# Minibinder variants against a halobacterial DUF192 protein

The target was a DUF192 domain-containing protein from Halobacteria, possibly a single domain of it, and the binder was a 63-residue minibinder with three helices. All structures and outcomes described here were computed, and none was measured.

Target sequence: MYPLDDTPFVHVEHRRNGTARTLASDVEVADGFLSKSLGLMFRRKIRDDYGLVFEFDSPDRRSLHMMFVPFPIDALWLVGEEVTKKKRLRGWVGIGFGLADRIVELPAGAADDVERGDTVRLVE

Starting binder: DFMFAPIYAFLRAVAARRPEVRAEAREIIDVLERAERSDDDDERERLERRAEDLLEALIEYLN

Predicted structure:
């Protein structure tokens, strides 16, 4: 019997007070120079189960912009698994700053129940 | 850091090429730079909103 070839199957989980829920099940990880540079730019939309995750080597002040992104998103700044900031960023004009070693970008509305201090993590 | 390069490039191009909104483009750059160096969460949040409002007005003008 062959074990099935396990494509990495990552989703974004939000956890508070022992309760967990999935924020995104179609996750793209941007850990390279080019993928981080592009982000969501030039896309017309994203699916409601989509998430884009930016990984960095260490916590630092990380800036987000929405230039050339015509739809709103929910952005989460994380240090480790802890949410340091959540902001709804408007299409084209949204701007945000926060402390992070990981940033999660989600469709607008996906992070409605997420608060600073909550746990957000990638699970396989 | 590198994620902001496209917005700065856009604003600098507007300042260079569009004299009628050069001051507005430069103000947005200044607001963004002040927000990046601020250590005060409340100040950063105000400057984020200020930058967003100014950028919205600029983009409306340019369209």
């Amino acid at each position: 019997m062959y074990p099935l070839d396990d494509t990495p199957f990552v989703h974004v989980e939000h956890r508070r007070n022992g309760t967990a829920r999935t924020l995104a099940s179609d996750v793209e990880v941007a850990d390279g120079f080019l993928s981080k540079s592009l982000g969501l730019m030039f896309r017309r939309k994203i699916r409601d189960d989509y998430g884009l995750v930016f990984e960095f080597d260490s916590p630092d002040r990380r800036s987000l912009h929405m230039m050339f992104v015509p739809f709103p998103i929910d952005a989460l700044w994380l240090v480790g698994e802890e949410v340091t900031k959540k902001k709804r960023l408007r299409g084209w004009v949204g701007i945000g700053f926060g402390l992070a070693d990981r940033i999660v970008e989600l469709p607008a509305g996906a992070a409605d129940d997420v608060e600073r201090g909550d746990t957000v993590r990638l699970v396989e | 850091d590198f994620m902001f390069a496209p917005i700065y490039a856009f604003l600098r191009a507007v300042a260079a090429r569009r004299p009628e909104v050069r001051a507005e483009a430069r103000e947005i750059i200044d607001v963004l730079e002040r927000a990046e160096r601020s250590d005060d969460d409340d100040e950063r949040e105000r400057l984020e909103r200020r930058a967003e409002d100014l950028l919205e007005a600029l983009i409306e003008y340019l369209n």

The site ran across the target strands bearing R61 to H65 and I95 to F97. Hydrophobic target residues such as F33, F54, M67, W92 and V93 extended this surface, and K85, K87 and R90 joined R61 in supplying positive charge. The binder laid its N-terminal loop and helix 1 over the region around target H65, while helices 2 and 3 covered target I95 and F97.

Each step edited the working design, meaning the best variant so far, and was ranked against it.

## The patches at target K87 and H65

Step 1 was E52K in the binder: a far worse binder by prediction. The helix 3 glutamate had formed a salt bridge with target K87, rested against G94 and I95, and hydrogen-bonded to the I95 backbone. With lysine, the binder could not be placed reliably. Lysine would face a like charge and cannot accept that hydrogen bond, which probably explained the result.

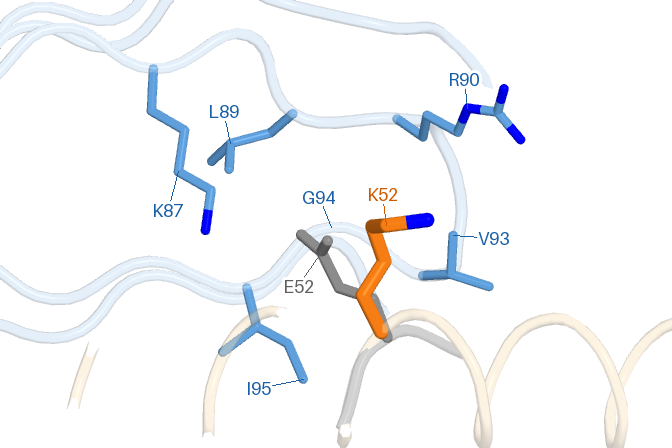
Binder edit E52K, with the old side chain in gray, the new one in orange and target residues, including K87, G94 and I95, in blue. Only one of the repeated predictions is pictured each time, with dashes for its possible hydrogen bonds; some don't hold up in repeat predictions, and the text doesn't count them.

In step 2, I7L was predicted to give a better binder than the working design. This helix 1 isoleucine had touched target H65 and M67, whereas leucine touched only H65. The contacts did not explain the gain, though leucine generally suits a helix better than the β-branched isoleucine. I7L was carried forward.

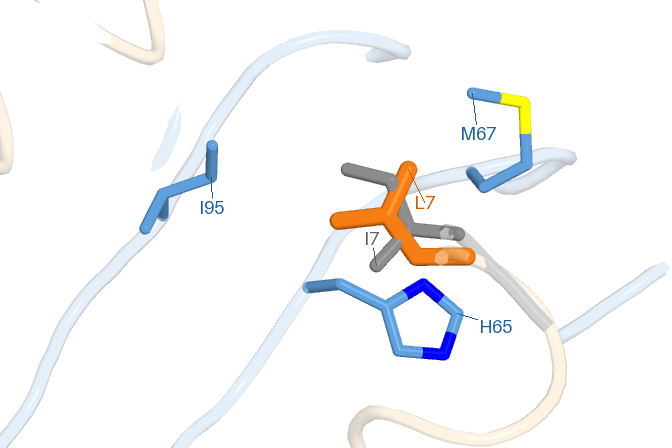
Binder edit I7L beside target H65, M67 and I95.

Step 3 tried E52Y, which greatly worsened predicted binding. No dependable binding mode emerged. Tyrosine can hydrogen-bond, but its neutral, bulky ring was presumably a poor substitute for a carboxylate that had engaged both target K87 and the backbone of I95.

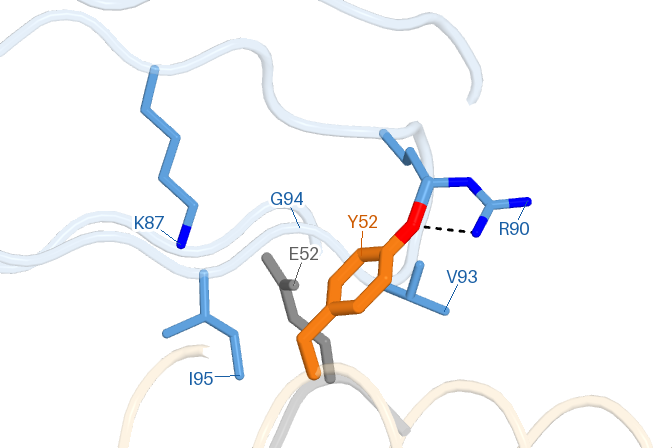
Binder edit E52Y with target K87, R90, G94 and I95.

In step 4, the modelled affinity conferred by E52W trailed that of the working design by a wide margin. The pose was again uncertain. Tryptophan offered more surface for target G94 and I95, but that apparently could not replace the glutamate's polar interactions, and E52 stayed.

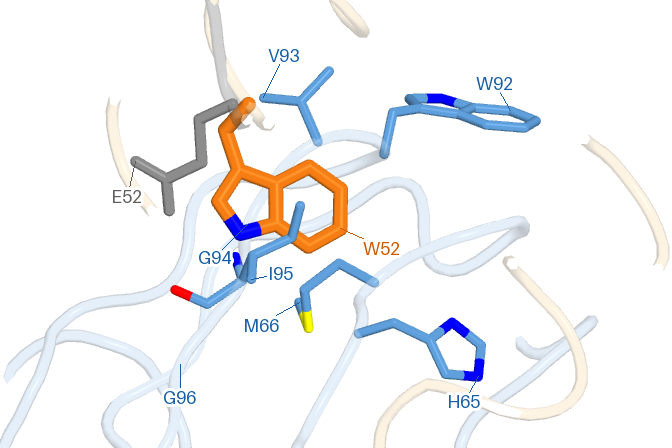
The E52W variant laid onto the earlier design's pose, near target W92, V93, G94 and I95.

## Around target R61, M67 and F97

The binder with D39N and L55H, step 5, was predicted to underperform the working design. In a binder loop, N39 made a hydrogen bond to target R61 where D39 had made a salt bridge. On helix 3, L55 had packed against target M67 and V93, but the more polar histidine only grazed W92 and V93. Either edit could have been responsible, and a new salt bridge from binder D53 to target R90 did not make up the difference.

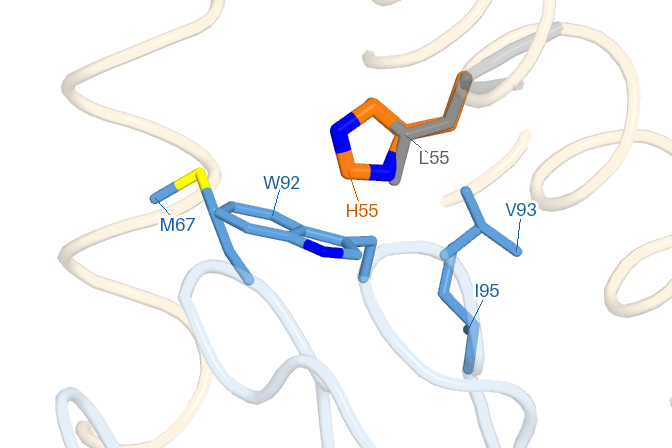
Binder edit L55H among target M67, W92, V93 and I95.

Step 6 paired F10N with R44F: a much worse predicted binder. F10 on helix 1 had lain against target M67, and R44 on helix 3 had sat near the like charge of target R61. The variant had no trustworthy pose. Losing the hydrophobic contact at position 10 may have outweighed any relief of repulsion, but the two edits were not separated.

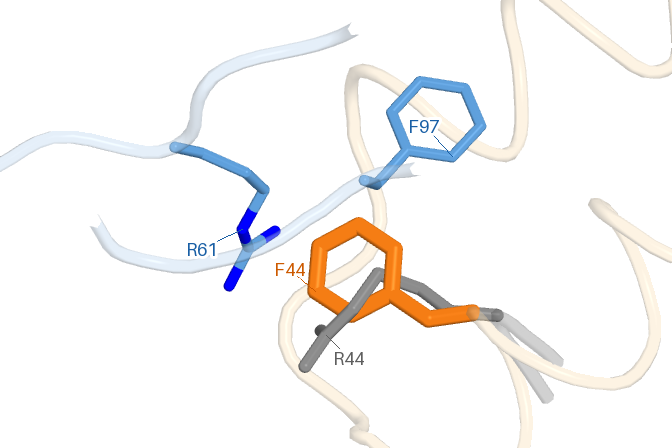
Binder edit R44F next to target R61 and F97.

In step 7, D39Q and E48W gave what was expected to be a far poorer binder than the working design. E48 on helix 3 had formed salt bridges with target K85 and K87, packed against G96 and F97, and hydrogen-bonded to the F97 backbone. Tryptophan offered only packing, against target I95 and F97, while binder Q39 scarcely reached target R61. Binder D41 and E45 picked up salt bridges, but L4's predecessor at that helix 1 position, F4, lost target F97, as did binder A35. The loss of the E48 carboxylate was a plausible cause, though it was not isolated.

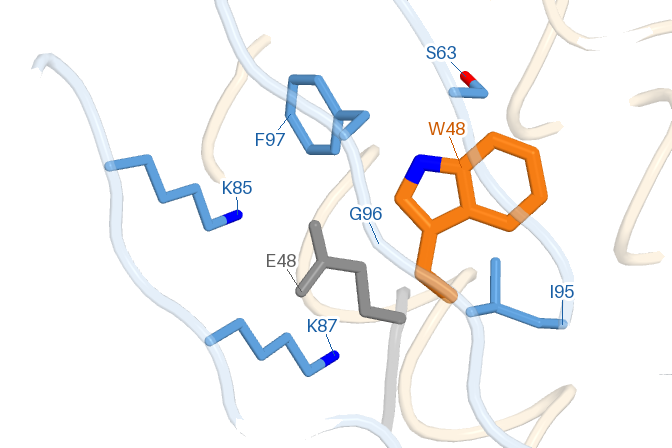
Binder edit E48W with target K85, K87, I95 and F97.

## The binder's N-terminus and the face of helix 3

Step 8 tried D1E with F2M, which left predicted binding about where it was. Both lay in the N-terminal loop. Position 1 only brushed the target, near S63, as either acid, and methionine took over the phenylalanine's contact with target F33. That contact seemed to accept either hydrophobic side chain. Neither edit was kept.

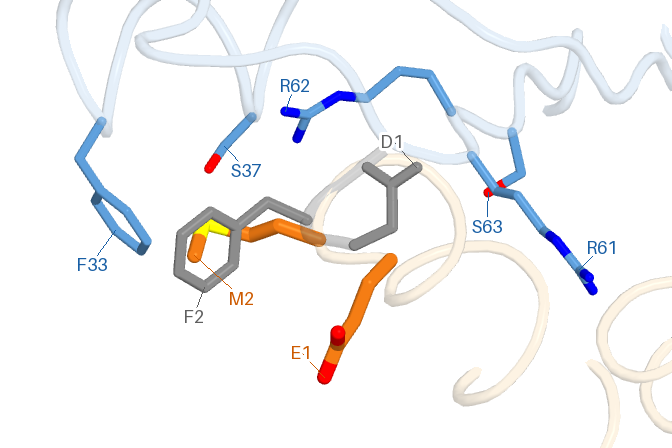
Binder edits D1E and F2M near target F33, S37, R61 and S63.

In step 9, the computed affinity conferred by D1Q and L55Y fell far below that of the working design. The binder shifted, and Q1 made hydrogen bonds to target E105 and the backbone of L40 and H65. Binder Y55 hydrogen-bonded to the target V93 backbone and packed against V93 and I95, leaving M67. Meanwhile, binder F2, M3 and F4 came away from target F33, F54 and L64, respectively. The new contacts apparently did not repay the disruption of the original fit.

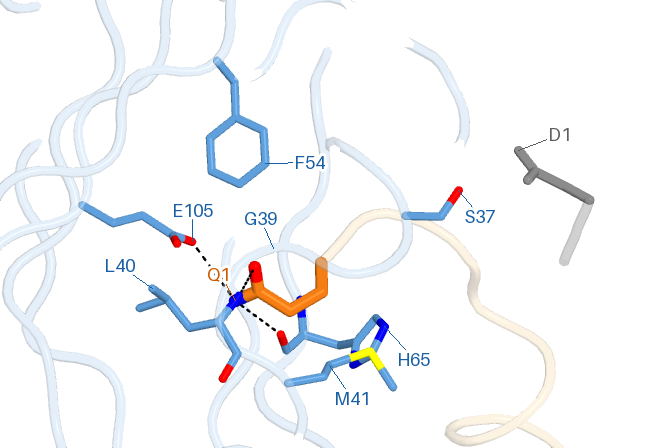
Binder edit D1Q, with the old binder laid onto the new pose, near target L40, M41, H65 and E105.

The binder with E48Y and L55W, step 10, was predicted to underperform the working design severely. It could not be positioned with confidence. Together the edits removed the acid that had paired with target K85 and K87 and added bulk at the position facing target M67 and V93. Either might have unseated helix 3.

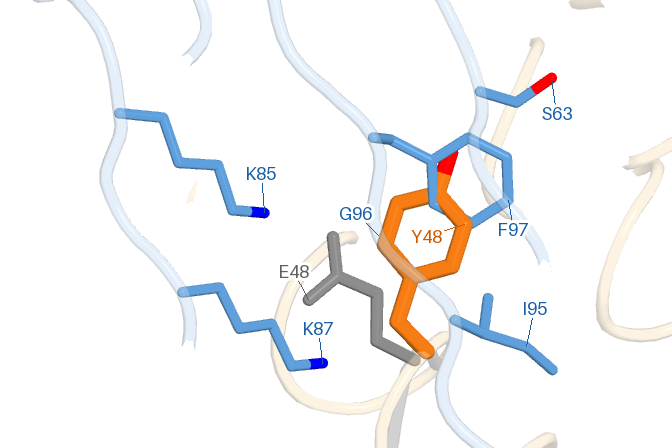
Binder edit E48Y, with the variant laid onto the earlier design's pose, near target K85, K87 and F97.

Step 11 was E52F: a far worse binder in the prediction. As with the other aromatic residues here, no reliable pose was found. Phenylalanine can neither pair with target K87 nor hydrogen-bond to the I95 backbone, which suggested again that packing alone was insufficient.

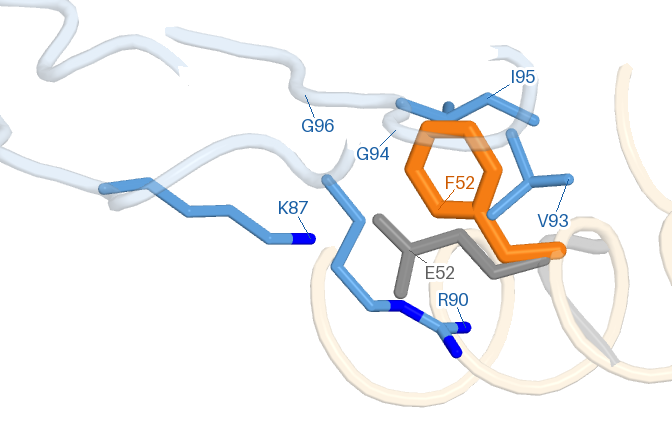
The E52F variant laid onto the earlier design's pose, beside target K87, G94 and I95.

In step 12, F2M and L7E gave a binder predicted to be on par with the working design. It sat differently, however. M2 had no consistent target contact, and E7 hydrogen-bonded to target S63 and lay against F97, where leucine had met H65. The tie therefore said little about whether an acid suited the original pose. The working design kept F2 and L7.

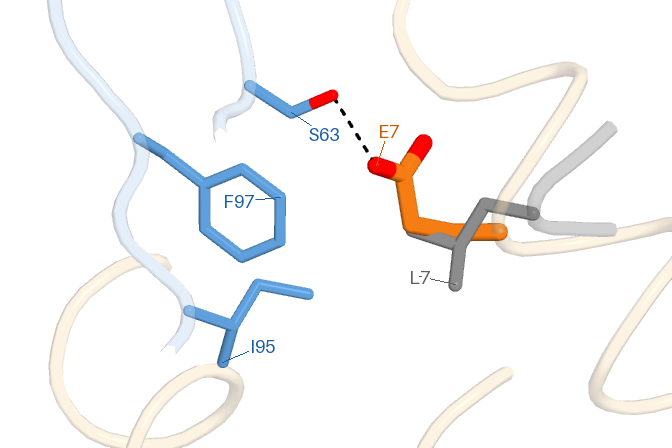
Binder edit L7E, with the old binder laid onto the new pose, near target S63, I95 and F97.

## The strand surface at target H65, I95 and F97

Step 13 tried A51L with E52D, which sharply worsened modelled binding. On helix 3, A51 had hardly reached target I95, and leucine packed against both I95 and F97. Aspartate kept the salt bridge to target K87 but lost the glutamate's packing and its hydrogen bond to the I95 backbone. Binder L32 also lost target I95. Charge without reach may have been inadequate at position 52, or the larger L51 may have displaced its neighbours.

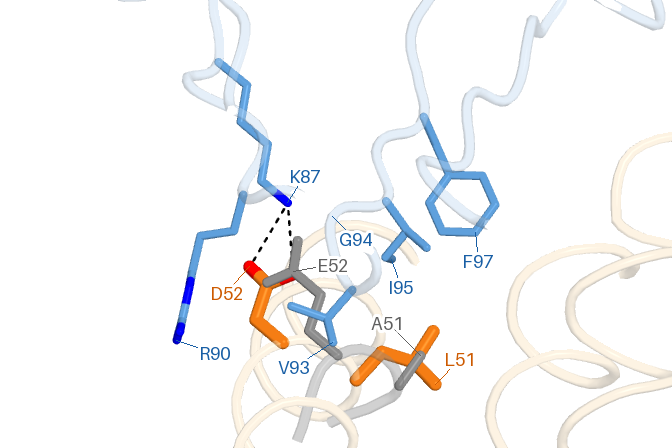
Binder edits A51L and E52D with target K87, G94, I95 and F97.

In step 14, the predicted affinity conferred by F4L and R44M far exceeded that of the working design. On helix 1, leucine kept the phenylalanine's contacts with target S63, H65 and F97, though not L64. Methionine removed a positive charge beside target R61 and packed against R61 and F97. Trading repulsion for packing was a likely contributor, but its share could not be separated from that of F4L. The gain came despite the loss of binder D39's salt bridge to target R61 and binder M3's backbone hydrogen bond to target H65. Both edits were carried forward.

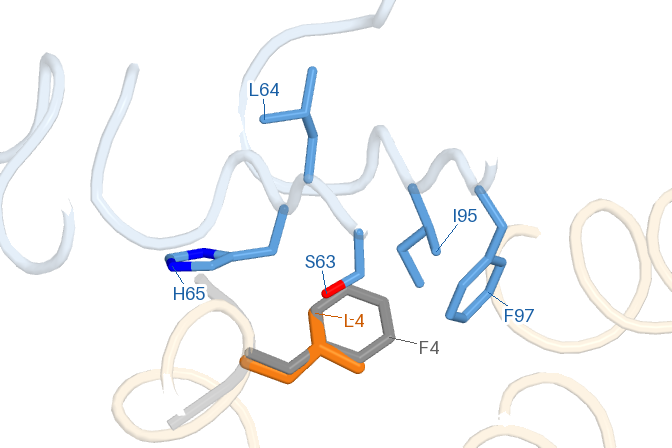
Binder edit F4L beside target S63, L64, H65 and F97.

The binder with A35G, step 15, was predicted to outbind the working design. On helix 2, alanine had packed against target F97 and made a backbone hydrogen bond to R61, whereas glycine only skimmed F97. Elsewhere, binder D41 gained a salt bridge with target R116, and binder L4 and L55 reached target L64 and I95, respectively, while some other contacts lapsed. Removing the methyl group may have let the binder settle differently, since the local contacts did not account for the gain. A35G was kept.

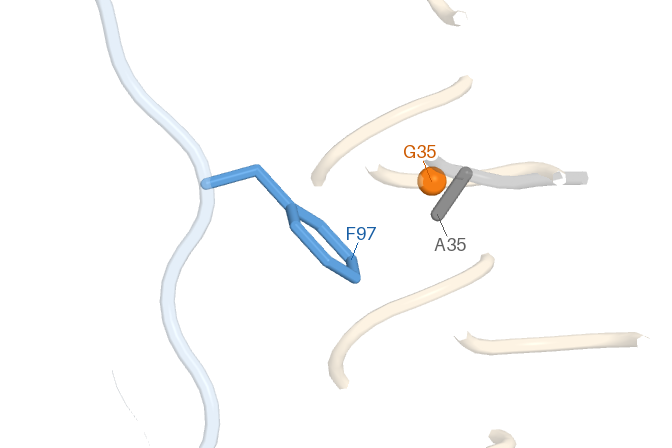
Binder edit A35G next to target F97.

Step 16 was L7F: a worse predicted binder. By then, L7 touched both target H65 and M67. Phenylalanine kept those contacts and added target I95, but binder L55 lost its own contact with I95. The ring may have competed with helix 3 for that surface, and L7 was retained.

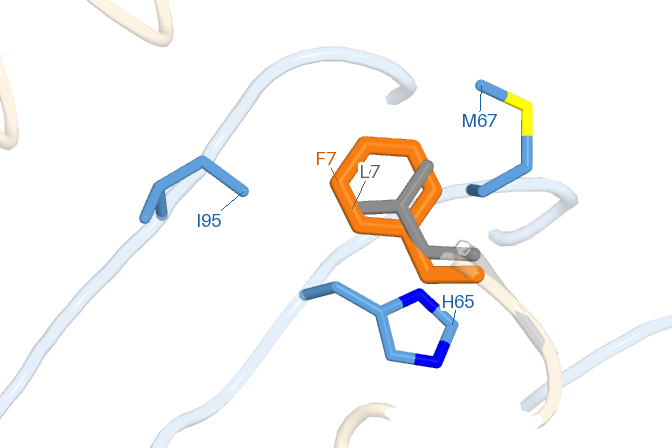
Binder edit L7F among target H65, M67 and I95.

## The whole interface

The best design overall came from step 15 and carried F4L, I7L, A35G and R44M. It was predicted to bind far better than the start, and its interface was modelled with confidence.

Final binder: DFMLAPLYAFLRAVAARRPEVRAEAREIIDVLERGERSDDDDEMERLERRAEDLLEALIEYLN

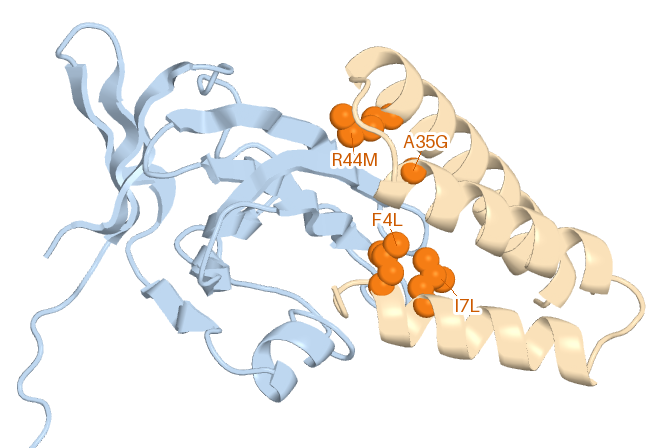
The final complex, with the target in pale blue, the binder in pale orange and the side chains that differ from the start as orange spheres.

The predictions favored glutamates at binder positions 48 and 52, where they paired with the target's lysines (K85 and K87 for E48, K87 for E52) and hydrogen-bonded to the backbone of target F97 and I95, respectively. The evidence was firmest at 52, where lysine and each aromatic tried were heavily penalized as single edits. Binder D41 and E56 extended the charge pairing to target R116 and R90.

Around these acids, the favored side chains were hydrophobic and mostly moderate in size: leucines at 4 and 7 by target H65, leucines at 32 and 55 by target I95, and methionine at 44 against target F97, with glycine preferred to alanine at 35. Binder F2, M3, F10 and I59 covered the outlying target residues F33, F54, M67 and W92. The predictions argued against replacing E52 or putting phenylalanine at 7. Less directly, because the evidence came from paired edits, they also disfavored aromatic residues at 48 or 55, asparagine at 10, and a positive charge at 44 beside target R61.